Refining a nanobody against a DUF1801 protein

The starting design was a nanobody modelled against a largely helical patch of a DUF1801 domain-containing protein from Litorilituus sediminis. Nothing here was measured: every structure and every change in affinity is a computer prediction.

Target sequence: MDSKVQEVINLYPKEIAQRLYQVRTLIYATAQEHNIGAITETLKWGEPSYISPVGSTIRLGWKKQTPDNYYVYFHCKTSIIETIKEVYGEKFSYQGNRALVFNINQTLNNATLAHCLSLSLKYKK

Starting nanobody: QVQLQESGGGLVQAGGSLRLSCAASGSISSFLFPTWYRQAPGKQREWVATMYNDGIINYASSVEGRFTLSRDNAKNTVYLQMNSLKPEDTAVYYCNLGTLYAEYWGQGTQVTVSS

The two are predicted to dock like this:
Amino acid sequence: MDSKVQEVINLYPKEIAQRLYQVRTLIYATAQEHNIGAITETLKWGEPSYISPVGSTIRLGWKKQTPDNYYVYFHCKTSIIETIKEVYGEKFSYQGNRALVFNINQTLNNATLAHCLSLSLKYKK
Amino acid sequence: QVQLQESGGGLVQAGGSLRLSCAASGSISSFLFPTWYRQAPGKQREWVATMYNDGIINYASSVEGRFTLSRDNAKNTVYLQMNSLKPEDTAVYYCNLGTLYAEYWGQGTQVTVSS
Repeated sequence: MDSKVQEVINLYPKEIAQRLYQVRTLIYATAQEHNIGAITETLKWGEPSYISPVGSTIRLGWKKQTPDNYYVYFHCKTSIIETIKEVYGEKFSYQGNRALVFNINQTLNNATLAHCLSLSLKYKK
Repeated sequence: QVQLQESGGGLVQAGGSLRLSCAASGSISSFLFPTWYRQAPGKQREWVATMYNDGIINYASSVEGRFTLSRDNAKNTVYLQMNSLKPEDTAVYYCNLGTLYAEYWGQGTQVTVSS
């Protein structure tokens, strides 16, 4: 794990950090499942970022103003959020066309999130 | 299908210790983030501890320093060592194991800490 990314996540509330580590684990597992290649972990704008060698970058986030929420961001110029809305609708919560919004009081569905992550990790162009 | 069996709960006086076990019927090397939760009567389920594939272990603030999460891949078992128990730790403890495709829950084991 990148030490600067770990430092950032560990500054968040402990249950948020746990959920972001869970999403991080799903990113790597999804990449392995789809033979994506090596994911690069770094910070972009102070946020954990996961760069696919063949797809689009995934970012993870937390906002102090919504302390029980955590966020999975996709690149705004992609159609990924639009596709997720079409497939899953209200099974996810959204922030515009850029983020999935999760709450720590809600159960995380590994399979549906992994599918959404794969759309970004495999997003050509 | 994976089946989970928690054990090791019981009645213990404050300050005591218990070790919970979660035995899985399948290989646990395929599980991404073994987790313990607990639920007291009338309360929401509370996260306790999680272990990740890369060896990072996170604990809730309420248990950090007192509880230790570990695993034994040869026995397909995840453990929660609970030391310095308090009445506030009284709950049903649940083991949760997840894969890329599914998550599995045990039936729970009761822990009761008397003052």

Residues are numbered sequentially along each chain, without an antibody numbering scheme. The nanobody's CDR1 loop lay across the target's Gln22, Thr25, Leu26 and Ala29. CDR2 covered Gln18 and Tyr21 and formed a salt bridge with Arg24, while CDR3 reached Glu33 and Asn110. From the framework, Trp47 rested against the target's Lys14, Glu15 and Gln18, and Glu64 paired with Lys14. Every replacement below was made in the nanobody and judged against the working design, the best one up to that point.

The first design combined Tyr52Phe and Ile56Leu in CDR2. Tyr52 had hydrogen-bonded to the backbone of the target's Gln18 and touched Tyr21 and Gln22, while Ile56 met Met1 and Tyr21. Predicted affinity was about the same, so the starting design stayed. Both new side chains still covered Tyr21, which may have mattered more here than the lost hydrogen bond and Met1 contact.

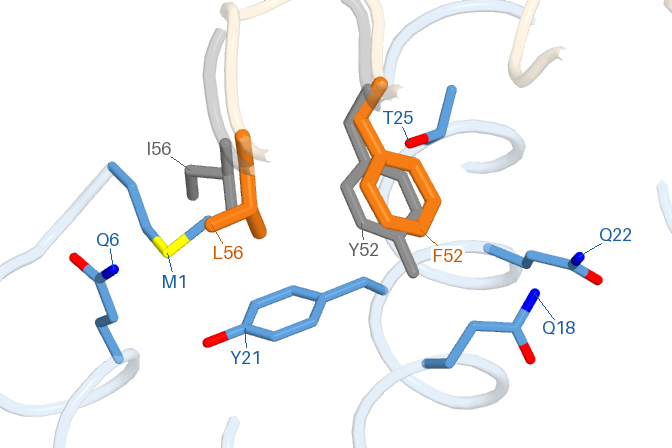
Tyr52Phe and Ile56Leu near the target's Gln18, Tyr21 and Gln22, with old side chains gray, new ones orange and target residues blue. These views use one predicted model apiece and draw its polar contacts as dashes; the discussion ignores those that don't recur across predictions.

Leu32Phe enlarged a CDR1 residue that rested on the target's Thr25 and Ala29. Predicted affinity was far lower, and the complex could no longer be modelled reliably. A rigid ring may be too bulky for this spot against the helix.

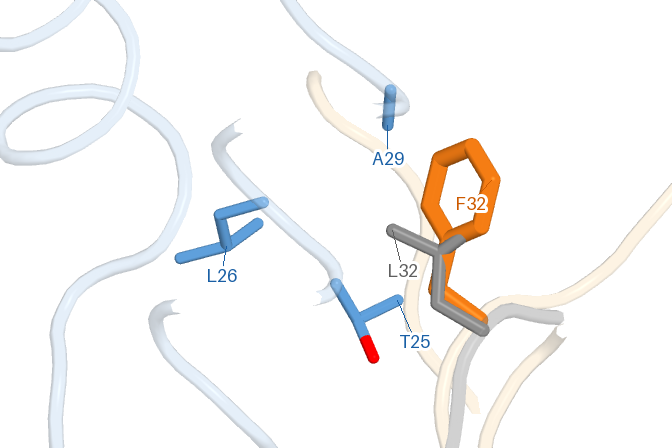
Leu32Phe beside the target's Thr25, Leu26 and Ala29.

Leu32Met and Tyr52Met put flexible chains at the positions facing the target's Thr25 and Ala29, and Gln18, Tyr21 and Gln22, respectively. Predicted affinity hardly moved, and neither was kept. Met32 touched Leu26 instead, and Met52 held on to Tyr21 and Gln22. The Arg24 salt bridge disappeared, perhaps offset by new contacts with the target's Thr107 and Asn109.

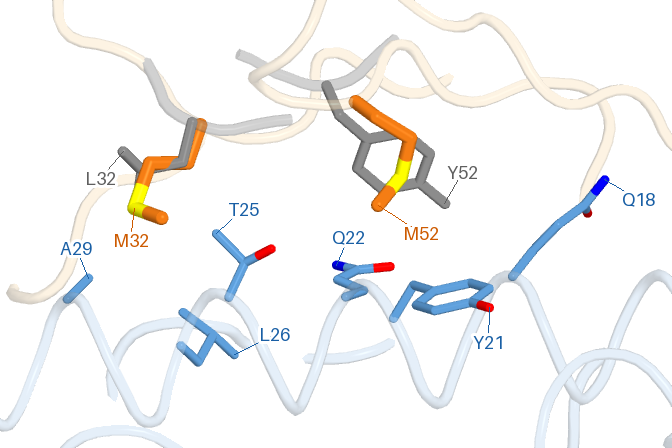
Leu32Met and Tyr52Met along the target's Gln18 to Ala29, with the old binder laid onto the new pose.

Ile56Met changed the CDR2 side chain lying against the target's Met1 and Tyr21. Predicted affinity was much higher, and this became the working design. Met56 kept the same partners, and the nanobody's Glu103 gained a hydrogen bond to the backbone of the target's Asn110. An unbranched chain may settle more easily against the tyrosine ring, though the local contacts do not explain so large a gain.

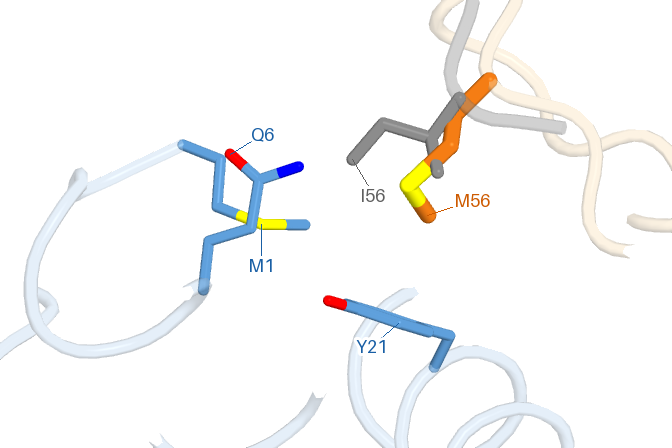
Ile56Met near the target's Met1, Gln6 and Tyr21.

Tyr52Phe was then tried alone, removing the hydroxyl that bonded to the target's Gln18 backbone. Predicted affinity fell far below that of the working design. Phe52 still touched Tyr21 and Gln22, so the missing bond is the obvious suspect, but its earlier loss had been tolerated. Its value seems to depend on the neighbouring residues.

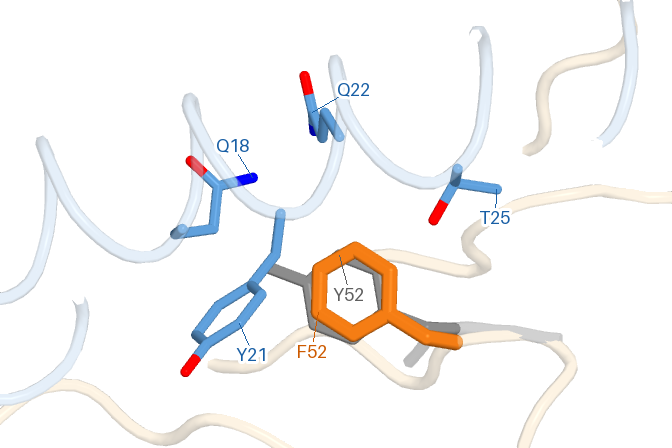
Tyr52Phe among the target's Gln18, Tyr21, Gln22 and Thr25.

Glu103Arg reversed the charge of the CDR3 residue bonded to the target's Asn110 backbone. The result was lower predicted affinity. Arg103 still touched Asn110 but made no hydrogen bond, plausibly because arginine cannot accept one from a backbone NH as glutamate can.

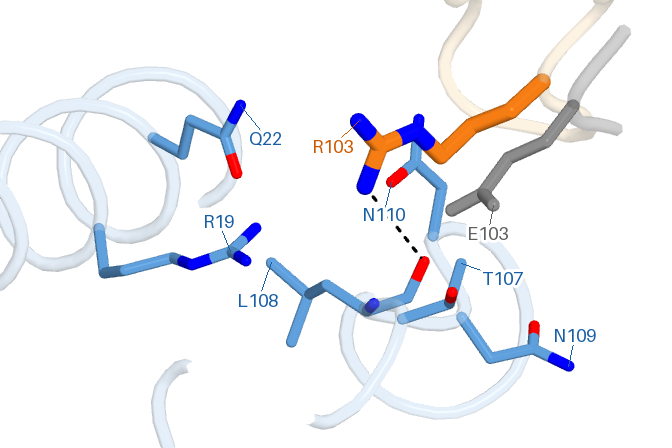
Glu103Arg near the target's Thr107 to Asn110.

Asn53Arg in CDR2 came with Leu100Arg in CDR3. Asn53 had only grazed the target's Thr25, whereas Leu100 lay against Ala29 and Glu33. Predicted affinity was much lower, and no dependable binding arrangement emerged. Either long, charged side chain could have been hard to accommodate.

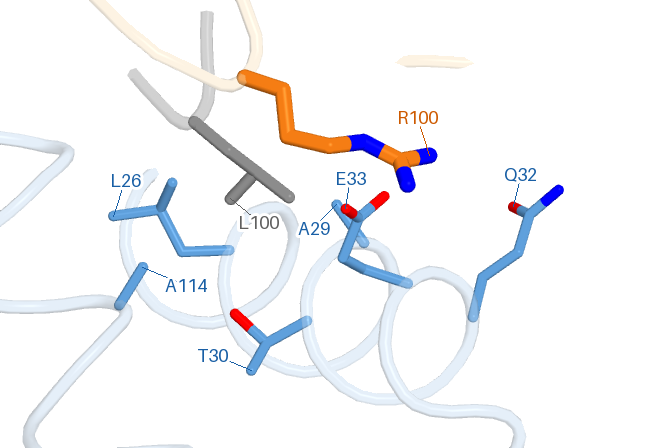
Leu100Arg near the target's Ala29 and Glu33, with the variant laid onto the earlier design's pose.

The next design paired Tyr52Phe with Asn58Val, altering the hydrogen-bond donor to the target's Gln18 and a polar CDR2 residue touching Tyr21. Predicted affinity was higher, and both were carried forward. Phe52 met Tyr21 and Gln22, and Val58 met Tyr21. Since Tyr52Phe alone had done badly in the same background, valine made the difference, probably by offering the target's ring a more hydrophobic neighbour.

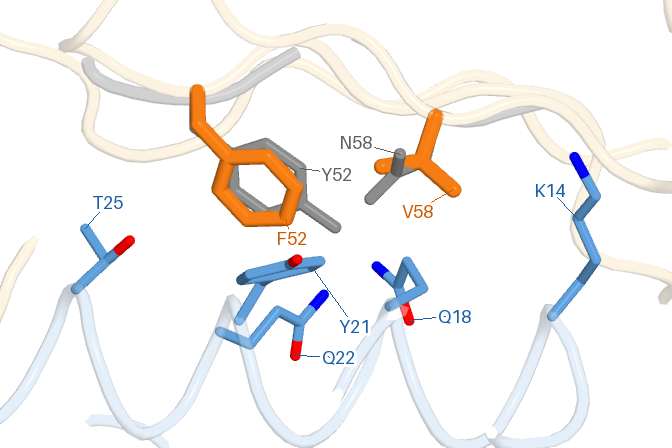
Tyr52Phe and Asn58Val around the target's Gln18, Tyr21 and Gln22.

Phe52Tyr and Met56Leu revisited two residues on the target's Tyr21, which also reached Gln22 and Met1, respectively. Predicted affinity was essentially unchanged, and the working design stood. The Gln18 hydrogen bond returned, but contact with Met1 and some CDR3 contacts with Asn110 vanished, so gains and losses may have cancelled.

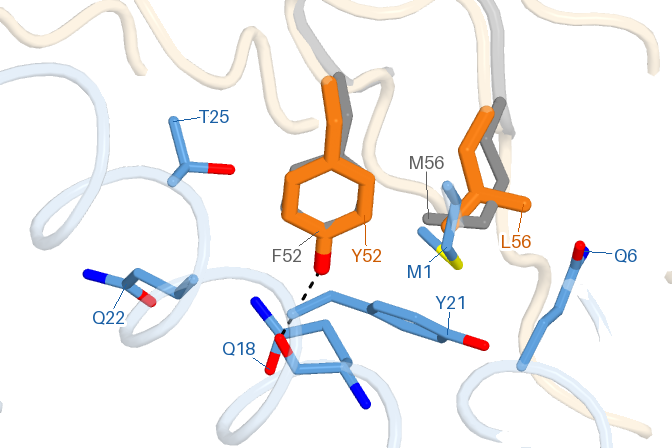
Phe52Tyr and Met56Leu near the target's Met1, Gln18, Tyr21 and Gln22.

Phe33Leu and Asp54Tyr followed. Phe33, in CDR1, had spanned the target's Gln22, Thr25, Leu26 and Asn110, and Asp54, in CDR2, formed the Arg24 salt bridge. Predicted affinity was far lower. The nanobody shifted, bringing Leu33 to Tyr21 and Gln22, and Tyr54 to the target's Arg19 and Thr107. Losing both a broad ring and a charge pair probably unseated it.

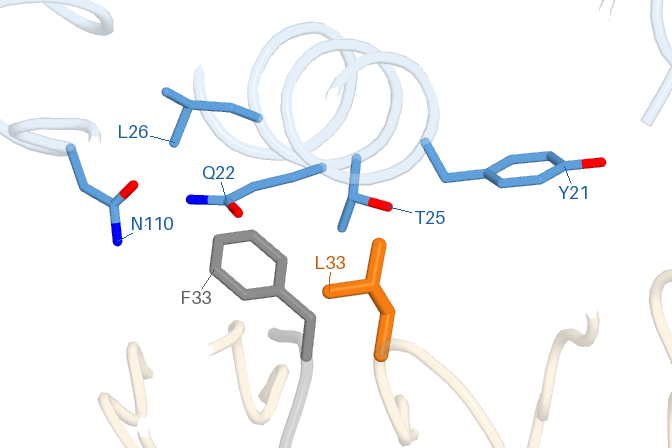
Phe33Leu near the target's Tyr21, Gln22, Thr25 and Leu26.

Phe33Ile exchanged the same ring over the target's Thr25 and Leu26, while Thr35Val changed a CDR1 residue that brushed Gln18 and Gln22. This design had lower predicted affinity. Ile33 reached only Gln22 and Thr25, Val35 found no lasting partner, and the nanobody's Leu32 left Thr25. Isoleucine may be too small to cover the patch.

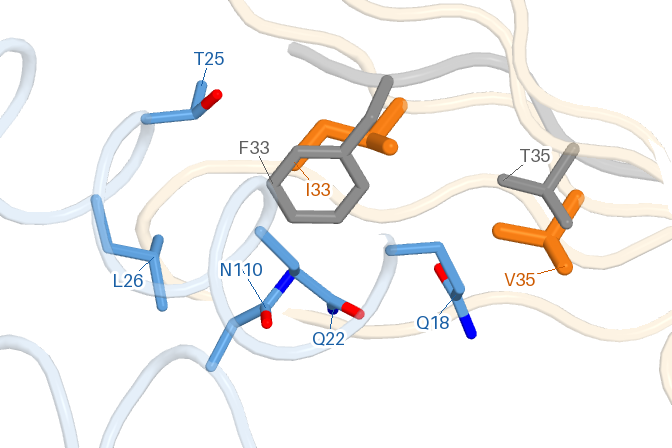
Phe33Ile and Thr35Val near the target's Gln18, Gln22, Thr25 and Leu26.

Gly98Glu and Leu100Ile both lay in CDR3, where Gly98 scarcely reached the target's Asn110 and Leu100 met Ala29 and Glu33. Predicted affinity came out higher, and the pair joined the working design. Glu98 hydrogen-bonded to Asn110. Ile100 stayed on Ala29 and made a backbone hydrogen bond with the target's Ala111, which the nanobody's Tyr101 now touched too. This firmer CDR3 attachment apparently outweighed a few lost contacts, though neither replacement was tested alone.

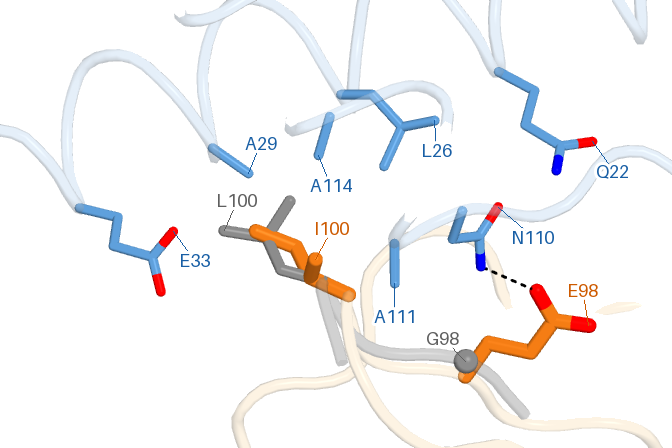
Gly98Glu and Leu100Ile near the target's Ala29, Glu33, Asn110 and Ala111.

Pro34Leu changed a CDR1 residue with no regular target partner, and Thr99Arg a CDR3 residue whose backbone bonded to the target's Asn110. Again predicted affinity was higher, and both were kept. Leu34 made no lasting contact and Arg99 only skimmed Asn110, so direct contacts do not explain the gain. The loops may have resettled, since the nanobody's Leu32 regained Ala29 and Val58 reached Gln18.

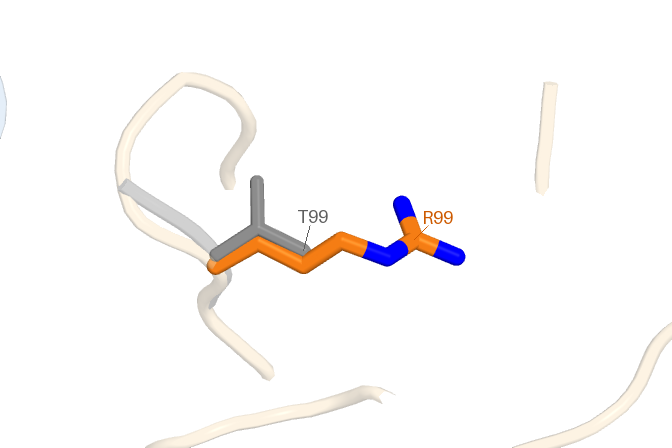
Thr99Arg, with no target residue close enough to be drawn.

Phe52Trp enlarged the ring against the target's Gln18, Tyr21 and Gln22, and Glu98Thr shortened the side chain bonded to Asn110. Predicted affinity was much lower. Trp52 added Thr25, but Val58 lost Gln18 and Thr98 hardly reached Asn110. Crowding, the missing hydrogen bond or both could be responsible.

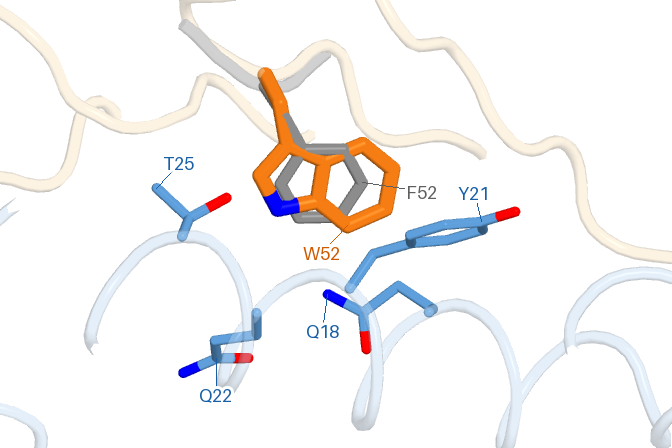
Phe52Trp against the target's Gln18, Tyr21, Gln22 and Thr25.

Asp54Gly removed the partner of the target's Arg24, and Tyr101Arg replaced a CDR3 ring that hydrogen-bonded to Glu33 and touched Ala111. Together they gave far lower predicted affinity. Gly54 had no stable contact, while Arg101 formed a salt bridge with Glu33 but left Ala111. The new charge pair apparently could not make up for the old one and the ring's packing.

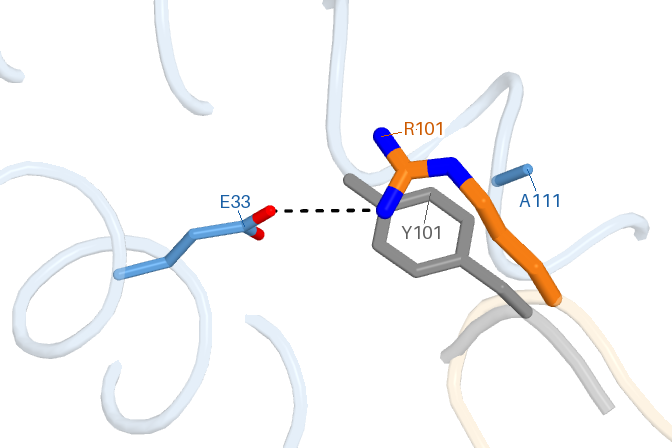
Tyr101Arg beside the target's Glu33 and Ala111.

Val58His and Ile100Asn put polar groups where hydrophobic ones had met the target's Gln18 and Tyr21, and Ala29, respectively. Predicted affinity was much lower. His58 touched the target's Ala17 instead, and Asn100 lost regular contact, suggesting that one or both sites prefer nonpolar cover.

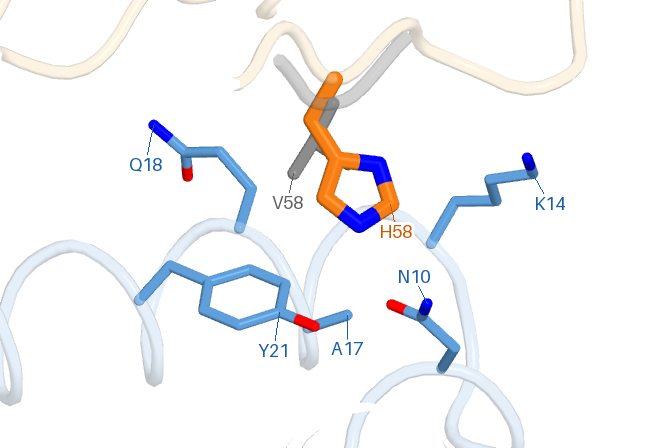
Val58His near the target's Ala17, Gln18 and Tyr21.

Phe33Met and Ile100His changed the ring on the target's Gln22, Thr25 and Leu26 and the side chain on Ala29. Predicted affinity was far lower. Met33 kept only Gln22, whereas His100 touched Ala29 and Ala114 and hydrogen-bonded to Glu33. The shrunken CDR1 footprint, or a polar ring over the alanines, may have outweighed that bond.

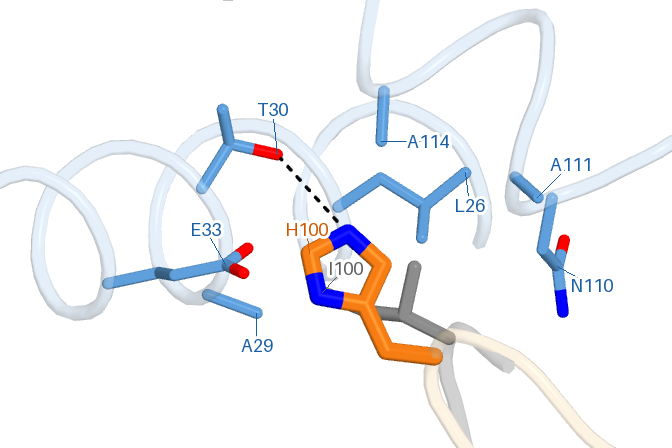
Ile100His near the target's Ala29, Glu33 and Ala114.

The best design overall carried Pro34Leu, Tyr52Phe, Ile56Met, Asn58Val, Gly98Glu, Thr99Arg and Leu100Ile. Its interface was modelled with confidence, and its predicted affinity was far higher than at the start.

Final nanobody: QVQLQESGGGLVQAGGSLRLSCAASGSISSFLFLTWYRQAPGKQREWVATMFNDGMIVYASSVEGRFTLSRDNAKNTVYLQMNSLKPEDTAVYYCNLERIYAEYWGQGTQVTVSS

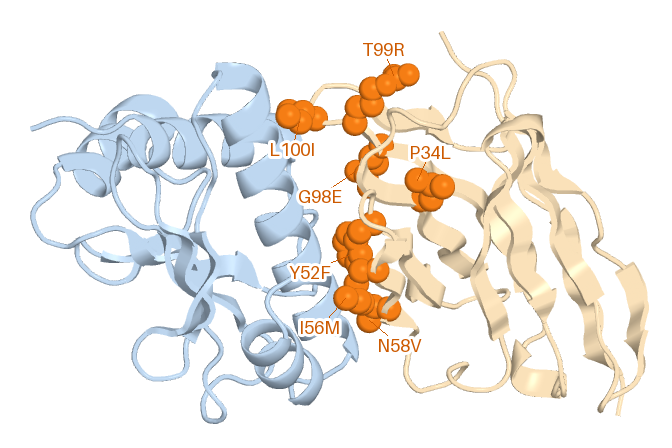
The final complex, with the target pale blue, the nanobody pale orange and side chains that differ from the start as orange spheres.

For this target, the predictions favor hydrophobic cover along the helix from Gln18 to Ala29. Around the target's Tyr21, that means Phe or Tyr at nanobody position 52, Met at 56 and Val at 58, with Phe52 faring best alongside Val58. Further along, they favor Phe33 over Thr25 and Leu26, and aliphatic side chains at 32 and 100 against Ala29. Polar links complete the interface, with the nanobody's Asp54 meeting Arg24, Glu98 meeting Asn110 and Tyr101 meeting Glu33. Trp47, Thr50 and Glu64 held the target's Lys14 to Gln18 region but were never varied.

The predictions argue against a ring at nanobody position 32 and arginine at 103. Designs with a smaller residue at 33, a polar or charged one at 100, tryptophan at 52, histidine at 58 or no acid at 54 also lost predicted affinity, although each carried a second replacement that may share the blame.